# Side-chain chemistry at a nanobody–rubredoxin interface

The site considered here on rubredoxin consists largely of loops rich in cysteine and small residues, bordered by aliphatic and charged side chains. The chemical problem is to cover a surface with few large side chains while finding partners for the backbone groups and charges that lose contact with water.

The target sequence is: MEKYRCSICQYIYDPDKGDTRGDIPAGTAFEDLPIDWTCPSCGAAKSKFKISRVKEIRNPYASK

The starting binder, a nanobody of 115 residues, is: QVQLQESGGGLVQAGGSLRLSCAVSGITVSTNVMYWYRQAPGKQRELVAIINKYGMIYYADSAKGRFTISRDNTKNTVYLQMDNLKPEDTAVYYCNADRRGEEYWGQGTQVTVSS

Modelled complex:
Amino acid sequence: MEKYRCSICQYIYDPDKGDTRGDIPAGTAFEDLPIDWTCPSCGAAKSKFKISRVKEIRNPYASK
Amino acid sequence: QVQLQESGGGLVQAGGSLRLSCAVSGITVSTNVMYWYRQAPGKQRELVAIINKYGMIYYADSAKGRFTISRDNTKNTVYLQMDNLKPEDTAVYYCNADRRGEEYWGQGTQVTVSS
Repeated sequence: MEKYRCSICQYIYDPDKGDTRGDIPAGTAFEDLPIDWTCPSCGAAKSKFKISRVKEIRNPYASK
Repeated sequence: QVQLQESGGGLVQAGGSLRLSCAVSGITVSTNVMYWYRQAPGKQRELVAIINKYGMIYYADSAKGRFTISRDNTKNTVYLQMDNLKPEDTAVYYCNADRRGEEYWGQGTQVTVSS
């Protein structure tokens, strides 16, 4: 599952951890978050999140 | 139909204060995420403040300690109180709403701070 980053405050939504304050259980994909879910750090809307493009997503190590 | 109308901008000397208003119709400010943004000439639009339906408030570093976001649910209006204004605060200020992933923007109000 992909991680997503708040474009406002840089909070990272990690699907493996969920969001305890928003009652989101671990294992919840970002796409499955309620449409009115907000960043637990700054309060921004879900629409302000962008996929977190970690280097491992592009996998510079997999070609090795 | 959703409309956001900013007002309260103008010319002010450095150290002065302004109160911006965003009158909202078509959506309810207390149940949605409301933002203030600003854009100076030649720069990208930047966040100033957030207030969400839970009453969470966030300020960009440039606004902390000088600006206050608030709302009046009976008037369906969001405010930005700006104190101790500086020339670098000169920008068009925009009200922005997000309702269930749909974004709405006002036309903006000009704030000009002279030294």

Numbering runs sequentially along each chain and follows no antibody scheme. All structures and effects on binding are a prediction model's presumably reasonable guesses, and none is measured. Each trial modifies the parent sequence, meaning the best design so far, and is compared with it.

## Y54T and Y58R

Both substitutions lie in the binder's CDR2, where Tyr54 grazes target Thr38 and Tyr58 rests against target Ile8, Cys9 and Cys42. The binder bearing Y54T and Y58R is predicted to underperform the parent sequence by a wide margin. No reliable binding geometry emerges, and the pair is discarded. Placing a charge on a nonpolar patch is a plausible cause, although the two effects are not separated.

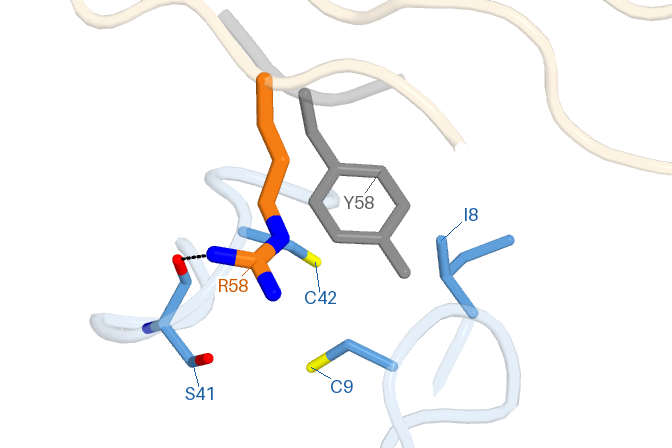
Y58R is shown beside target Ile8, Cys9, Ser41 and Cys42, with the old side chain gray, the new one orange and the target residues blue. Each close-up shows one of several predicted models, with close polar atoms joined by dashes; the text follows the consensus of the predictions, so the two can differ.

## K53E

Lys53 in CDR2 forms a salt bridge with target Asp36. Here K53E lowers predicted binding and is not kept. The glutamate only brushes target Asp36 and Thr38, probably because reversing the charge turns attraction to the aspartate into repulsion.

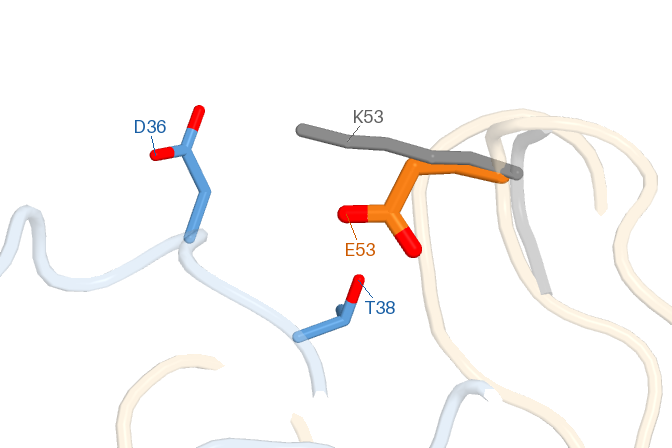
K53E is shown with target Asp36 and Thr38.

## V33Q and E103L

Val33 in CDR1 lies against target Ala44 and Ala45, while Glu103 in CDR3 pairs with target Lys48. Given V33Q and E103L, modelled binding drops sharply, and the parent sequence stands. The variant cannot be placed with confidence. A polar amide against the alanines, the removal of a salt bridge, or both could be responsible.

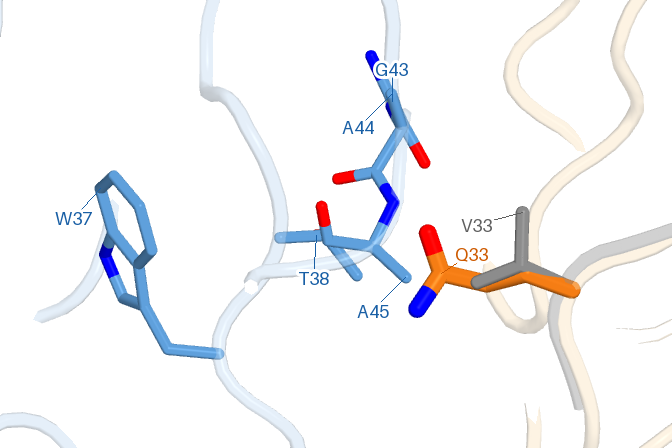
V33Q is laid onto the parent's pose near target Trp37, Thr38, Gly43, Ala44 and Ala45.

## R100W and G101Y

In CDR3, Arg100 contacts target Ile35 and Gly101 scarcely reaches target Ser47. Swapped into the parent sequence, R100W and G101Y impair predicted binding and are set aside. Trp100 keeps the Ile35 contact, and Tyr101 meets target Ile35, Lys46 and Ser47. Elsewhere, binder Met56 gains contact with target Pro40, but binder Tyr35 loses target Ala44. The bulky rings may shift the binder enough to offset their added packing.

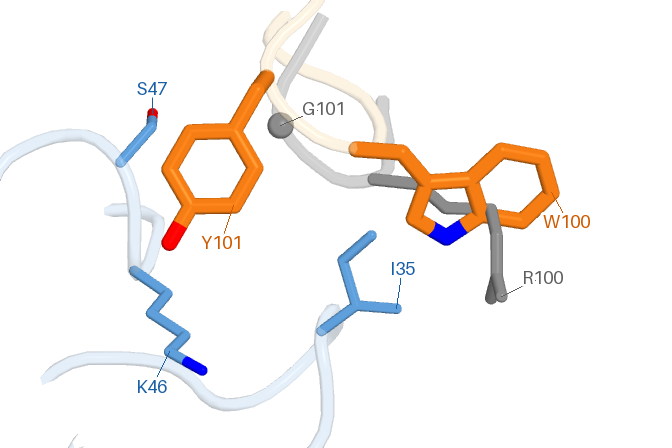
R100W and G101Y are shown with target Ile35, Lys46 and Ser47.

## D98E

Consider D98E, which lengthens a CDR3 aspartate that touches target Ala45 and hydrogen-bonds to target Ser47. It helps predicted binding and enters the parent sequence. Glu98 preserves both contacts and adds a salt bridge to target Lys48. Binder Asn52 also gains a hydrogen bond to target Thr38, while framework Tyr37 loses its bond to Lys48. The extra methylene probably lets the carboxylate reach the lysine without leaving the serine.

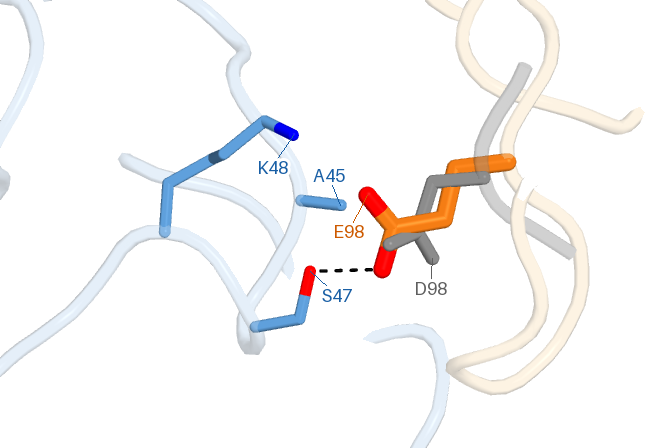
D98E is shown with target Ala45, Ser47 and Lys48.

## K53E in the Glu98 background

Binder Lys53 still pairs with target Asp36 in the new parent sequence. The binder bearing K53E is predicted to fall far short of this parent, so lysine stays. Glu53 again only skims target Asp36 and Thr38, and the bond from binder Asn52 to Thr38 disappears. A penalty in both backgrounds supports the inference that charge complementarity matters here.

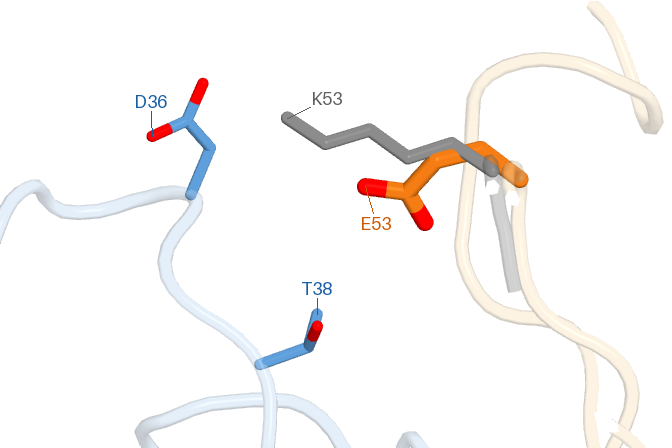
K53E is shown beside target Asp36 and Thr38.

## N52W and M56L

In CDR2, Asn52 hydrogen-bonds to target Thr38 and to the backbone of Gly43, against which it also rests. Binder Met56 covers target Pro40, Cys42 and Gly43. Here N52W and M56L greatly lower computed binding and are rejected. The complex has no dependable arrangement. An indole may be too large for the space beside the target backbone, though the pair does not isolate that effect.

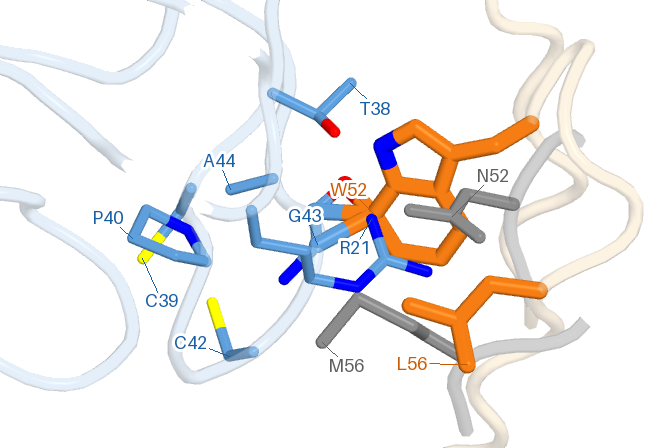
N52W and M56L are shown among target residues including Thr38, Pro40, Cys42 and Gly43.

## Y58R and R100Y

Binder Tyr58 covers target Ile8, Cys9 and Cys42, and binder Arg100 leans on target Ile35. Given Y58R and R100Y, predicted binding drops steeply, leaving the parent sequence unchanged. The binder's orientation becomes uncertain. Both variants containing Y58R fare similarly, which casts suspicion on the arginine, although each carries a second substitution.

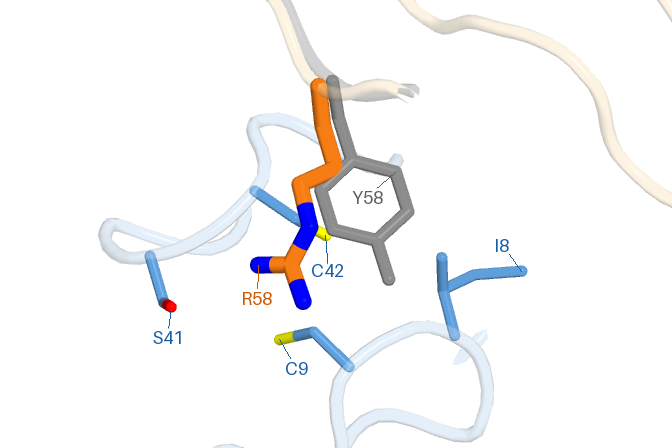
Y58R is shown with target Ile8, Cys9, Ser41 and Cys42.

## T31I and N96H

Neither Thr31 in CDR1 nor Asn96 in CDR3 touches the target consistently. Introduced into the parent sequence, T31I and N96H boost modelled binding, and both are carried forward. Ile31 still has no stable contact, whereas His96 hydrogen-bonds to target Lys48. A neutral imidazole can accept a bond from lysine, which may explain the gain, but an indirect contribution from Ile31 remains possible.

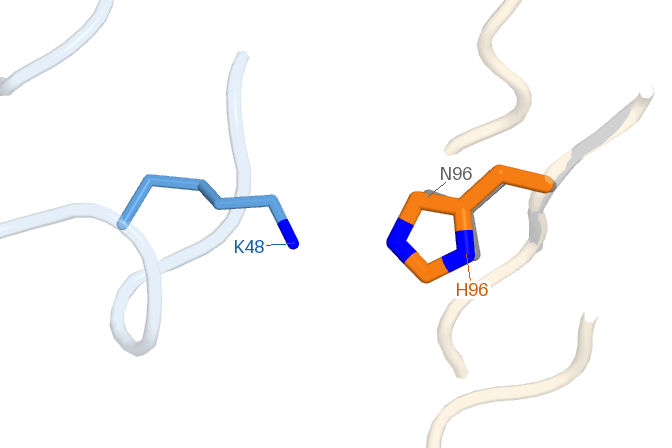
N96H is shown with target Lys48, the earlier binder being laid onto the new pose.

## H96R

Consider H96R, which replaces the binder histidine bonded to target Lys48. It severely hurts predicted binding, and histidine is retained. No convincing complex is obtained. Arginine is longer and positively charged, and its side chain cannot accept the hydrogen bond, so it probably repels or crowds the lysine.

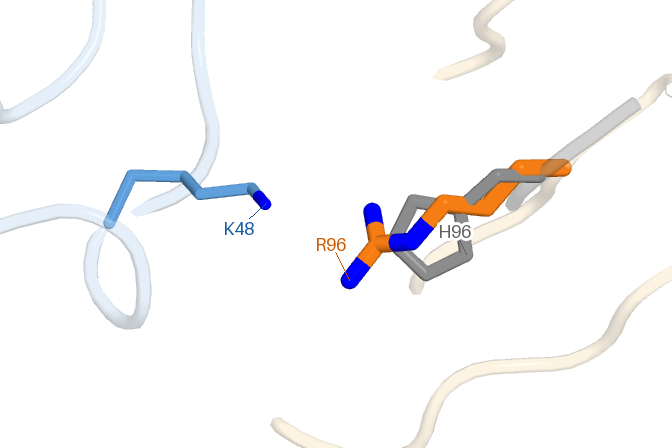
H96R is shown with target Lys48.

## Y35L and N52Q

Tyr35 in CDR1 lies against target Ala44 and Lys48 and hydrogen-bonds to the Ala45 backbone. Binder Asn52 bonds to the backbone of target Gly43. The binder bearing Y35L and N52Q is expected to underperform the parent sequence greatly and is dropped. Its contacts cannot be assigned reliably. Leucine lacks the hydroxyl and glutamine moves the amide outward, so either could disturb recognition of the target backbone.

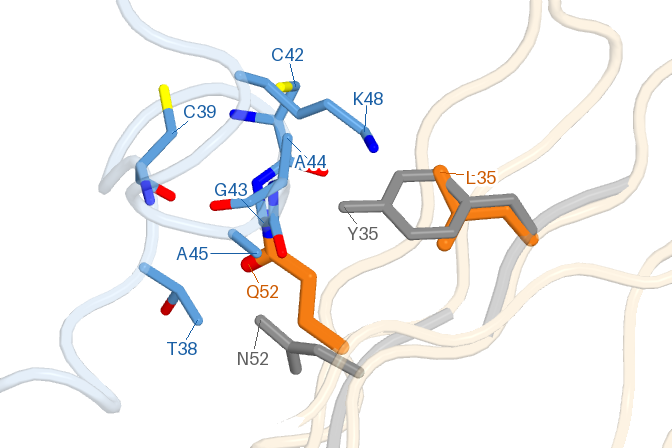
Y35L and N52Q are laid onto the parent's pose near target Thr38, Gly43, Ala44, Ala45 and Lys48.

## Y35V and Y58E

Binder Tyr35 engages target Ala44, Ala45 and Lys48, while binder Tyr58 sits on target Ile8, Cys9 and Cys42. Here Y35V and Y58E lower predicted binding drastically, so both tyrosines stay. The model finds no trustworthy placement. Valine probably cannot span the original contacts, and glutamate brings charge to a nonpolar patch, but their shares of the loss are unknown.

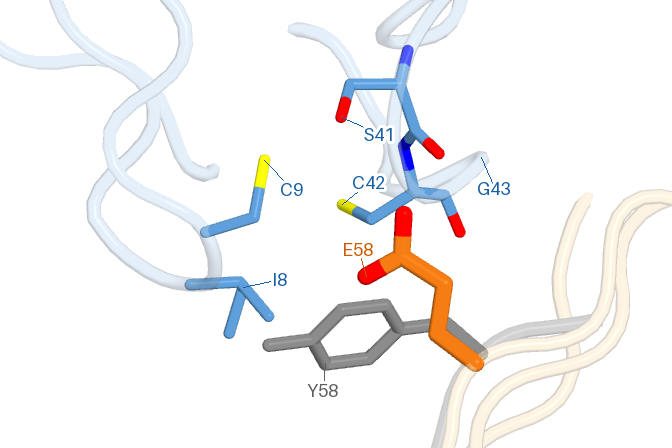
Y58E is laid onto the parent's pose near target Ile8, Cys9, Ser41, Cys42 and Gly43.

## Y54Q and E102V

Tyr54 in CDR2 makes only glancing contact with target Thr38, and Glu102 in CDR3 has no persistent target partner. Given Y54Q and E102V, computed binding rises, and both join the parent sequence. Gln54 still just grazes Thr38, Val102 gains no lasting contact, and binder Met56 loses a contact with target Ser41. These contacts do not explain the improvement.

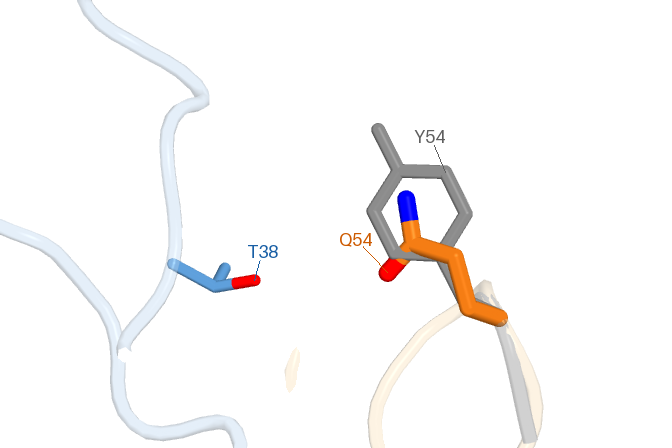
Y54Q is shown with target Thr38.

## M56L and R100M

Binder Met56 lies over target Pro40, Cys42 and Gly43, and binder Arg100 touches target Ile35. Swapped into the parent sequence, M56L and R100M leave predicted binding about the same and are not adopted. Leu56 keeps the same partners, Met100 reaches target Asp36 as well as Ile35, and binder Asn52 loses its bond to the Gly43 backbone. Unless opposing effects cancel, both positions seem to accept other aliphatic side chains. This also makes N52W the likelier cause of the loss when it accompanies M56L.

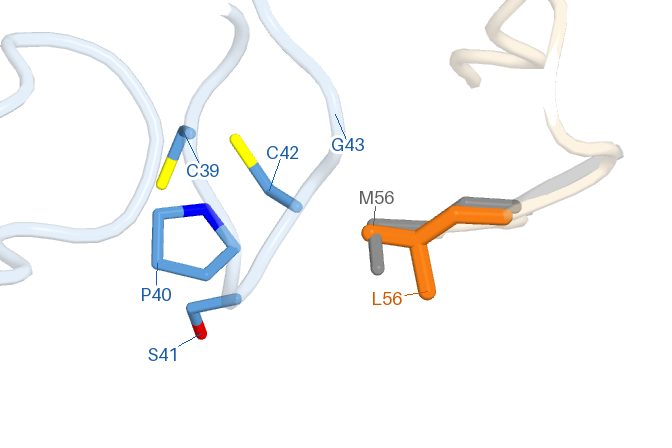
M56L is shown with target Cys39, Pro40, Ser41, Cys42 and Gly43.

## H96F and E98Y

Consider H96F with E98Y. Binder His96 and Glu98 both engage target Lys48, and Glu98 also contacts target Ala45 and Ser47. The pair badly hurts modelled binding and is discarded. No well-defined binding mode remains. The likely cost is the removal of the lysine's polar partners, perhaps compounded by aromatic bulk.

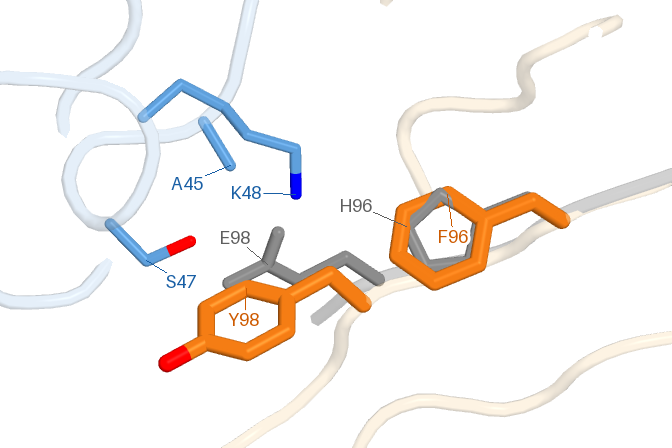
H96F and E98Y are laid onto the parent's pose near target Ala45, Ser47 and Lys48.

## I50V and E98L

Ile50 in CDR2 fits against target Ile8, Cys42 and Ala44, while binder Glu98 spans target Ala45, Ser47 and Lys48. The binder bearing I50V and E98L is predicted to perform far below the parent sequence, which is kept. The variant's position on the target is unresolved. Leucine cannot reproduce the carboxylate's polar bonds and valine may leave a cavity, so either could contribute.

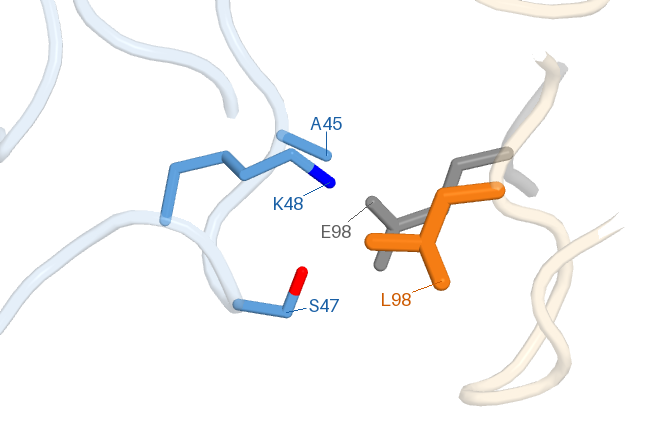
E98L is laid onto the parent's pose near target Ala45, Ser47 and Lys48.

## T31I, Y54Q, N96H, D98E and E102V together

The best design overall carries these five substitutions. Its predicted binding is far better than that of the starting design, and its interface is modelled with confidence.

Its sequence is: QVQLQESGGGLVQAGGSLRLSCAVSGITVSINVMYWYRQAPGKQRELVAIINKQGMIYYADSAKGRFTISRDNTKNTVYLQMDNLKPEDTAVYYCHAERRGVEYWGQGTQVTVSS

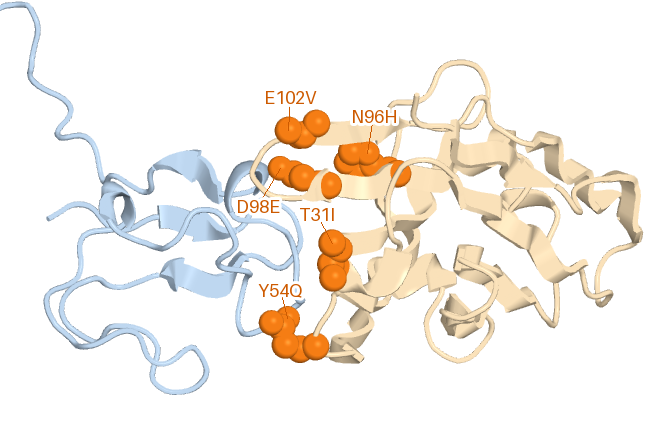
The final complex is shown with the target pale blue, the binder pale orange and the side chains that differ from the start as orange spheres.

The predictions favor a binder that combines nonpolar cover with matched charges. Binder Leu47, Ile50 and Tyr58 cover the patch around target Ile8, Cys9 and Cys42, while binder Val33 and Tyr35 meet the target alanines. Binder Tyr35 and the compact amide of Asn52 also hydrogen-bond to the target backbone. Support for these positions comes from modelled contacts and paired substitutions, and Leu47 is untested.

The clearest preferences concern charge. The predictions favor lysine at binder position 53, opposite target Asp36, and glutamate over aspartate at 98, where it reaches both target Ser47 and Lys48. Binder His96 and Glu103 complete a cluster of acceptors around that lysine. Positions 56 and 100 appear to tolerate leucine and methionine, respectively, while 31, 54 and 102 make little or no direct contact.

The predictions argue against like charges facing target Asp36 or Lys48. With less certainty about individual substitutions, they also disfavor charge at binder position 58, small aliphatic residues at 35, loss of the carboxylate at 98, and large rings at 52 or at 100 and 101 together.